Substitutions in a minibinder against the TRUD domain of tRNA pseudouridine synthase D

The binder covers a largely helical face of the TRUD domain of Wolinella succinogenes tRNA pseudouridine synthase D, where hydrophobic patches lie among lysines and polar side chains, bordered by loops.

Target: GIPNYFGYQRFGNDGNNHEIGRKIAHGEQRVTSPKRRTFLLSAYQSKLFNEWLKERIKLSKILAEFTPSEASRLAPMIPVEQLKALQKQPHPFKILPGEILHHYPHGKIFVAEDMEEESRRFVEKDIVPAGLLSGTKAKSSEGIAHLYEAPFIDEKIQEQGSRRLAWI

Starting minibinder, 85 residues: HDEEERRELKEILRYFVERQLRALVEKLGETREEAEEEFMDGHREEARPRGYPPIKTVEDFVDFLWEAVVDDVRAQLRRVRGESS

Modelled complex:
């Protein structure tokens, strides 16, 4: 196969490309090669997405394993009645109020209105949650879904963001 | 029941990882191997000091994310139930 020197070794050996990307976004470091700049910023965008994904999988697992009272202590930003509704959703990945979804495999994005119905559609792969790749021009989610995305939004990222993370 | 839900939730994690890798390949015009290395960047340094297995493949990365979440949830369960009167 091809030697492993191209992309990975080019920018650092310690797995810090996302940190360099953050510094570029914040004006703390300059990279003049447009290709390298895009690469490093994309690494940062990917890091933020992975952290969001971990938090969302964690929330879903908490809802699967805890009573509403216990879950309320761990997710205090979600009112208990909404926690109960989330627990009733048929898909194990729980759709939050205000979530951005898109029609699978090709379709426009939209904001979830009837989360229980959208969860049933998710089981059937009629829709999927869009997720957020932080960047410019990404549609904002609303309500509770936005509260779970906000820690992973960095307004300094000048690269275009996305709500369409490729389909299978 | 709960084993099936765990398996399905881990598959959603894998699904999102695969979607992002495909998007990176398309966005950057890179090989799949290059996108995988970029995607996993930084997580190897998180895994090692926390005692998780080395991340060498995408499957190792998915396993790392999953086990980190499981461990966090387990710790939170102990805290919540240990604090209950």
């Amino acid at each position: 196969g091809i030697p492993n020197y191209f992309g990975y070794q080019r920018f650092g050996n310690d797995g810090n490309n996302h940190e360099i990307g953050r510094k570029i976004a914040h004006g703390e470091q300059r990279v003049t090669s447009p290709k390298r700049r895009t690469f490093l910023l994309s690494a940062y965008q990917s890091k933020l997405f992975n952290e969001w994904l971990k938090e969302r999988i964690k929330l879903s697992k908490i809802l699967a394993e805890f009573t509403p009272s216990e879950a309320s202590r761990l997710a205090p930003m979600i009112p208990v009645e909404q926690l109960k509704a989330l627990q009733k959703q048929p898909h194990p990945f729980k759709i939050l109020p205000g979530e951005i979804l898109h029609h699978y495999p090709h379709g426009k994005i939209f904001v979830a209105e009837d989360m229980e119905e959208e969860s049933r559609r998710f089981v059937e792969k009629d829709i999927v949650p869009a997720g957020l790749l932080s960047g410019t021009k990404a549609k904002s989610s609303e309500g509770i879904a936005h509260l779970y995305e906000a820690p992973f939004i960095d307004e300094k990222i000048q690269e275009q963001g996305s709500r369409r993370l490729a389909w299978i | 029941h709960d084993e099936e839900e765990r398996r399905e939730l881990k598959e959603i994690l894998r699904y999102f990882v695969e979607r992002q890798l495909r998007a990176l390949v398309e966005k950057l015009g890179e090989t799949r191997e290059e996108a995988e290395e970029e995607f996993m960047d930084g997580h190897r340094e998180e895994a090692r000091p926390r005692g998780y297995p080395p991340i060498k493949t995408v499957e190792d990365f998915v396993d790392f994310l999953w086990e980190a979440v499981v461990d966090d949830v387990r710790a939170q369960l102990r805290r919540v139930r240990g604090e209950s009167s």

All structures and effects described here are computed predictions, and binding has not been measured.

1. H43Y, in the loop after binder helix 2, scores below the starting design. Like histidine, tyrosine touches target Lys47 and hydrogen-bonds to Asn50, and it also reaches Tyr5. The binder shifts, however, suggesting that the larger ring is hard to accommodate. The start remains the running best.

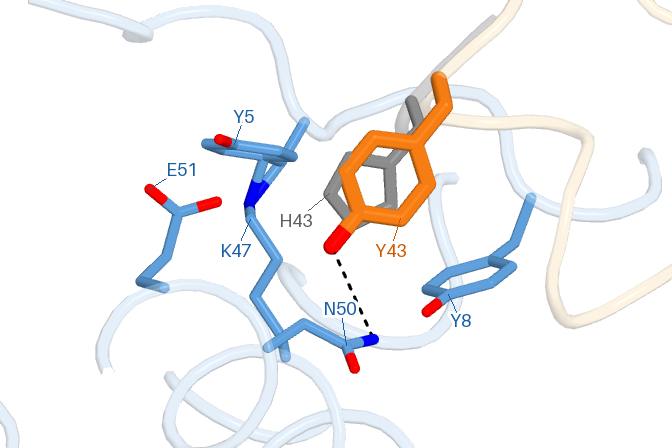
H43Y, with the old side chain gray, the new one orange, and target residues including Tyr5, Lys47 and Asn50 blue. Only one of the repeated predictions is pictured each time, with dashes for its possible hydrogen bonds; some don't hold up in repeat predictions, and the text doesn't count them.

2. E45K, in helix 3, leaves predicted binding about the same. Glutamate lies against target Asp14, whereas lysine hydrogen-bonds to Asn16. Trading one polar neighbor for another seems to offer little, and the substitution is dropped.

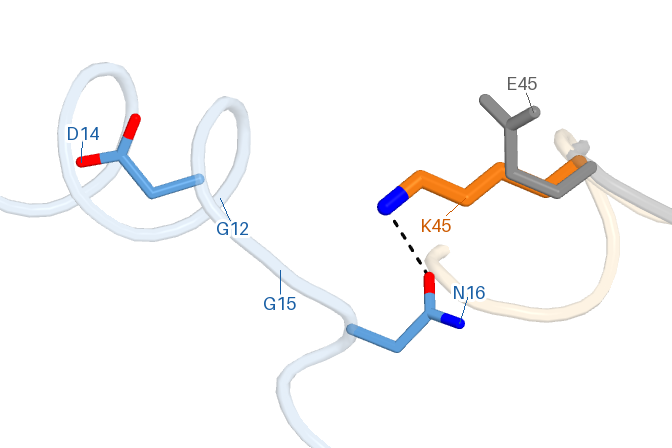
E45K beside target Asp14 and Asn16.

3. Q76L, in helix 4, is predicted to improve binding. Leucine keeps glutamine's contact with target Leu74 and adds Ile62. A nonpolar side chain probably suits these hydrophobic neighbors better than an amide does. This design becomes the running best.

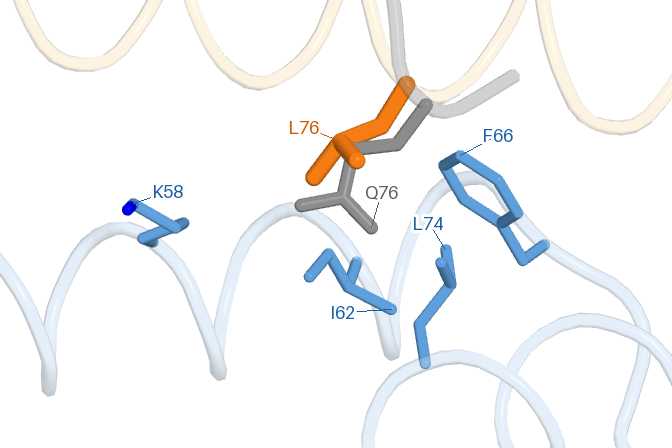
Q76L with target Ile62, Phe66 and Leu74.

4. R19F in helix 1 and W66E in helix 4 together score far below the running best. Previously, binder Arg19 hydrogen-bonds to target His102, and binder Trp66 rests on target Ile57 and Lys61. The new design cannot be placed reliably, so its contacts are unknown. Either loss could be responsible, and both substitutions are discarded.

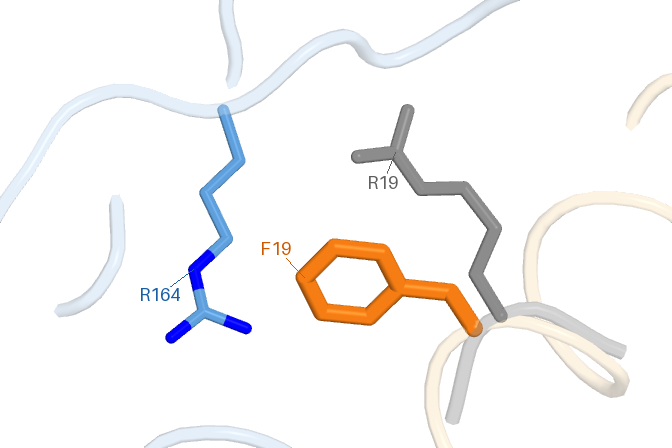
R19F near target Arg164, with the old binder superimposed on the new pose.

5. G42S, in the loop after helix 2, scores level with the running best. Glycine only grazes target Gly15, Asn16 and His18, while serine hydrogen-bonds to Asn17. Loss of the salt bridge between binder Glu46 and target Lys54 may offset that gain. Glycine stays.

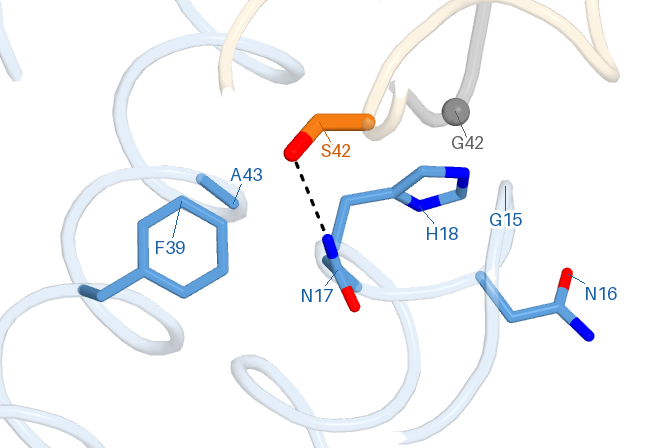
G42S alongside target Gly15, Asn16, Asn17 and His18.

6. L65E, in helix 4, is predicted to impair binding. Glutamate keeps leucine's contact with target Lys54 and adds a salt bridge, but the binder moves and helix 1 loses contacts with target Phe49, Phe93 and Phe122. The charge pair apparently cannot repay the lost hydrophobic packing, so leucine is retained.

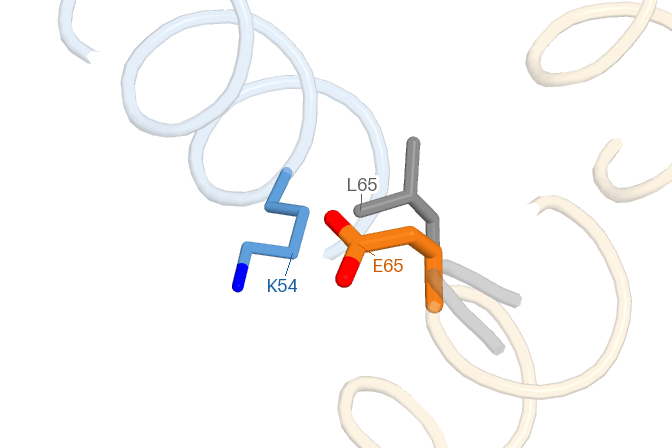
L65E next to target Lys54.

7. Combining D41T in helix 2 with V73M in helix 4 makes no appreciable difference to predicted binding. Threonine, like aspartate, only brushes target Asn17. Methionine keeps valine's contacts with target Lys58 and Lys61 and extends to Ile62 and Phe66. Binder Val80 meanwhile loses that phenylalanine, so packing may simply be redistributed. Neither substitution is kept.

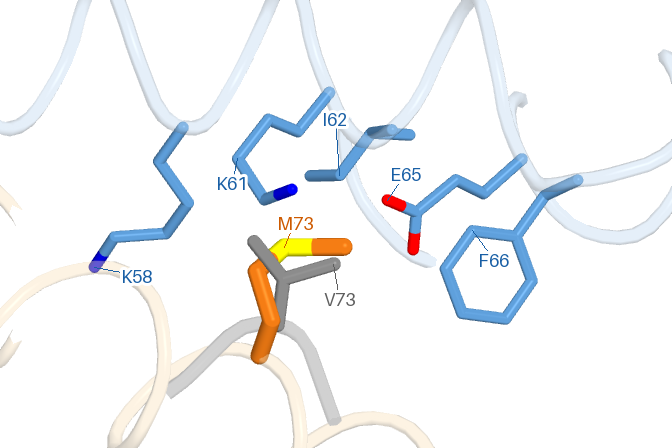
V73M with target Lys58, Lys61, Ile62 and Phe66.

8. L13I, in helix 1, scores slightly above the running best and is carried forward. The side chain's contact moves from target Leu53 to Ile57. Isoleucine is similarly hydrophobic but branches nearer the backbone, so the small gain plausibly reflects shape.

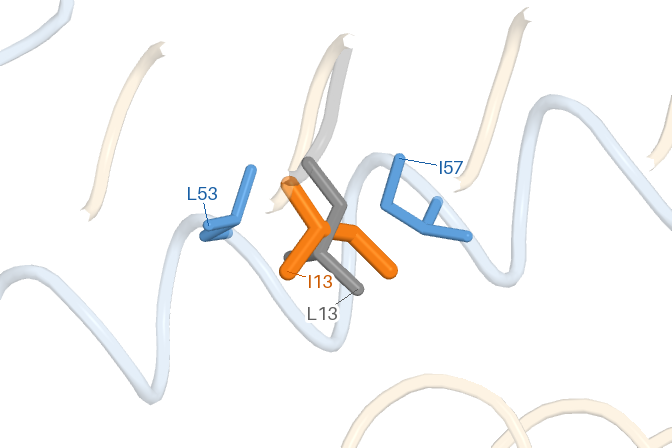
L13I beside target Leu53 and Ile57.

9. V69F and E83Q, both in helix 4, are predicted to impair binding severely. Valine nestles among target Lys54, Ile57 and Lys58, whereas phenylalanine reaches only Lys54. At binder position 83, a salt bridge to target Arg73 becomes a hydrogen bond. The ring may be too bulky for its site, but the effects cannot be separated, and the pair is rejected.

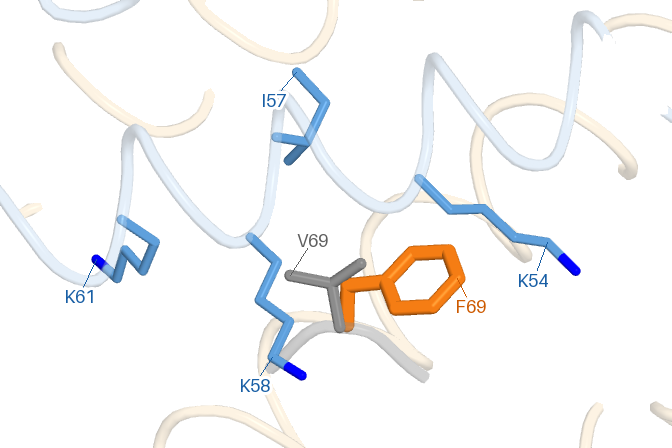
V69F with target Lys54, Ile57 and Lys58.

10. With R19H in helix 1, the design scores much as before. Arginine hydrogen-bonds to the target backbone at Pro129, Ala130 and Leu165. Histidine instead bonds to the backbone of target Ala166 and touches Trp167, apparently a comparable arrangement. Arginine stays.

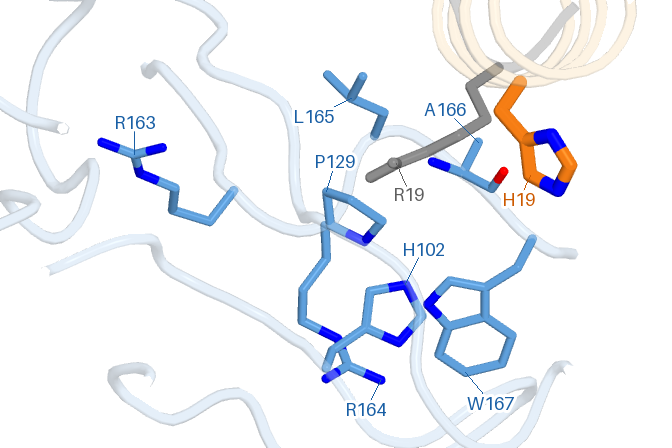
R19H near target Pro129, Leu165, Ala166 and Trp167.

11. F61T, in helix 4, scores far below the running best and is discarded. Phenylalanine lies against target Asn50, while threonine makes no lasting target contact. That loss seems small for so large an effect, so the ring may also support the binder's own fold.

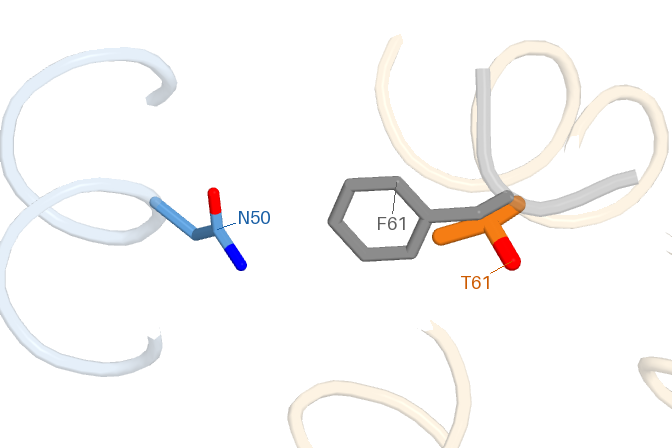
F61T beside target Asn50.

12. L65E, now in the design carrying L13I, again scores below the running best. Leucine rests against target Lys54, but glutamate only skims it and Asn50, this time without a salt bridge. Both results point to a preference for nonpolar packing at this helix 4 position, and leucine remains.

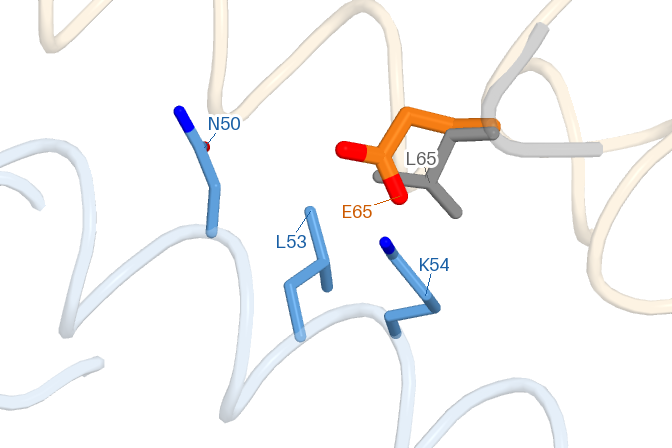
L65E with target Asn50, Leu53 and Lys54.

13. E38A, in helix 2, is predicted to improve binding slightly. Alanine preserves glutamate's contact with target Phe39 and adds Ala43. A methyl group probably sits more comfortably on this nonpolar patch than a carboxylate does. The substitution joins the running best.

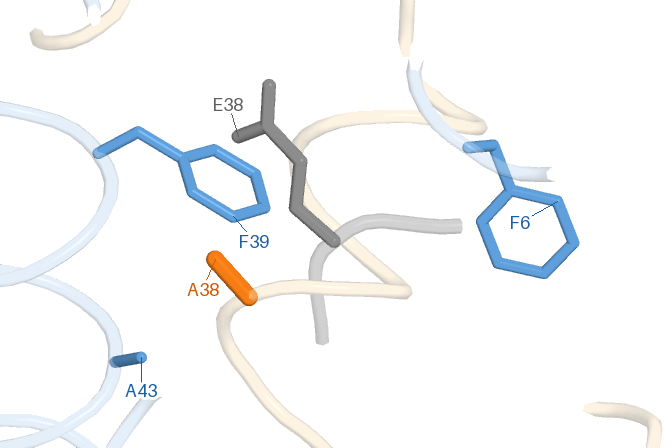
E38A near target Phe6, Phe39 and Ala43.

14. F39V in helix 2 and P49A in helix 3 together score above the running best, and both are adopted. Valine gives up the ring's contacts with target Ser46, Phe49 and Asn50 but retains a backbone hydrogen bond to Asn50, while binder Gln20 gains hydrogen bonds to target Ser46 and Asn50. Binder position 49 has no persistent target contact before or after. The smaller valine might make room for Gln20, or removing proline might steady the helix; neither substitution can be credited alone.

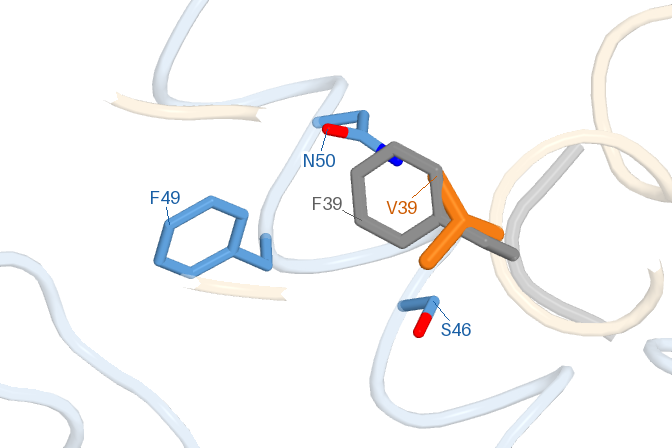
F39V with target Ser46, Phe49 and Asn50.

15. E34Q, in helix 2, has little effect on predicted binding and is not kept. Glutamine still touches target Phe39 but loses the salt bridge to Lys35, suggesting that this charge pair contributes little.

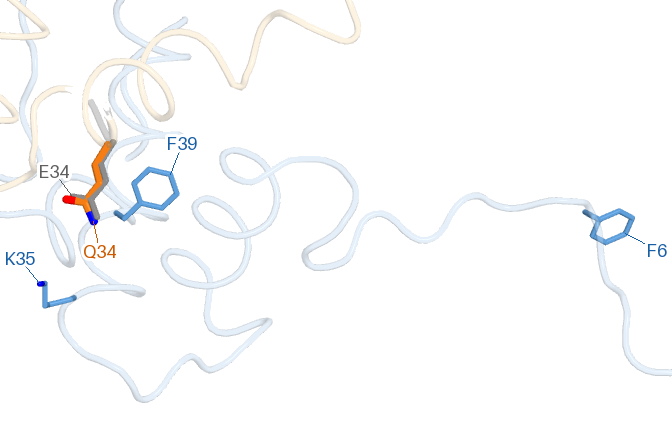
E34Q beside target Lys35 and Phe39.

16. Y15E in helix 1 and V39L in helix 2 roughly tie with the running best. Tyrosine's glancing contact with target Tyr104 gives way to a salt bridge with Lys125, and leucine keeps the backbone hydrogen bond to target Asn50. Binder Gln20 loses its bonds to target Ser46 and Asn50, perhaps cancelling any gain. Neither substitution is retained.

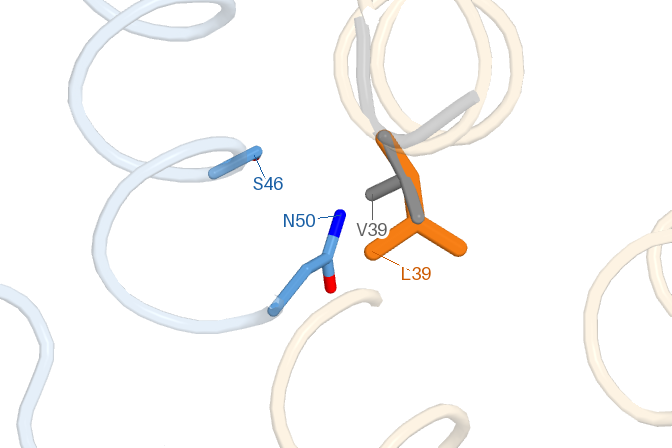
V39L near target Ser46 and Asn50.

17. V69Q, in helix 4, scores on a par with the running best. Glutamine touches target Lys54, Ile57 and Lys58 just as valine does, so a flexible polar side chain appears acceptable if it preserves this packing. Valine stays.

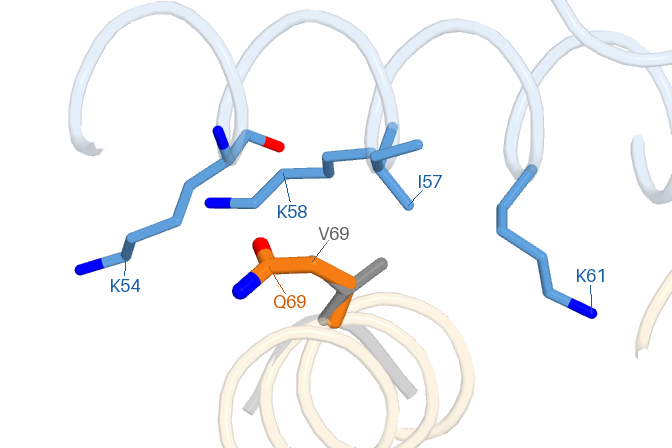
V69Q with target Lys54, Ile57 and Lys58.

The best design overall is design 14, which carries L13I, E38A, F39V, P49A and Q76L. It scores far above the start, and its interface is predicted with confidence.

Final sequence: HDEEERRELKEIIRYFVERQLRALVEKLGETREEAEEAVMDGHREEARARGYPPIKTVEDFVDFLWEAVVDDVRALLRRVRGESS

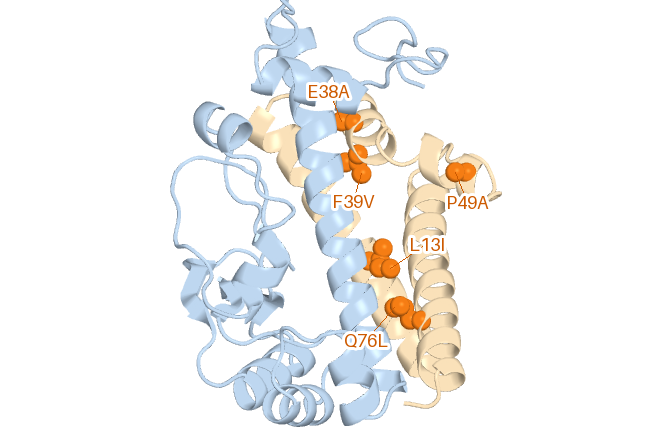
The final complex, with the target pale blue, the binder pale orange, and side chains that differ from the start as orange spheres.

The predictions favor a binder that covers this target's hydrophobic patches with side chains of fitting size. In helix 1, Leu9, Ile12, Ile13 and Phe16 cover the target surface around Leu53, Ile57 and Phe93. In helix 4, Leu65, Trp66 and Val69 lie along target Lys54, Ile57, Lys58 and Lys61, with leucine preferred to glutamine at position 76 and phenylalanine strongly preferred to threonine at 61. Helix 2 fares best with small nonpolar residues: alanine at 38 and, in company with Ala49, valine at 39. Polar binder residues supply the hydrogen bonds, with arginine or histidine at 19 reaching the target backbone and Gln20 reaching target Ser46 and Asn50.

The predictions disfavor tyrosine at binder position 43, glutamate at 65, and the pairs R19F with W66E and V69F with E83Q. An added salt bridge or hydrogen bond brings no dependable gain, and the favored designs preserve or extend the hydrophobic packing of helices 1 and 4.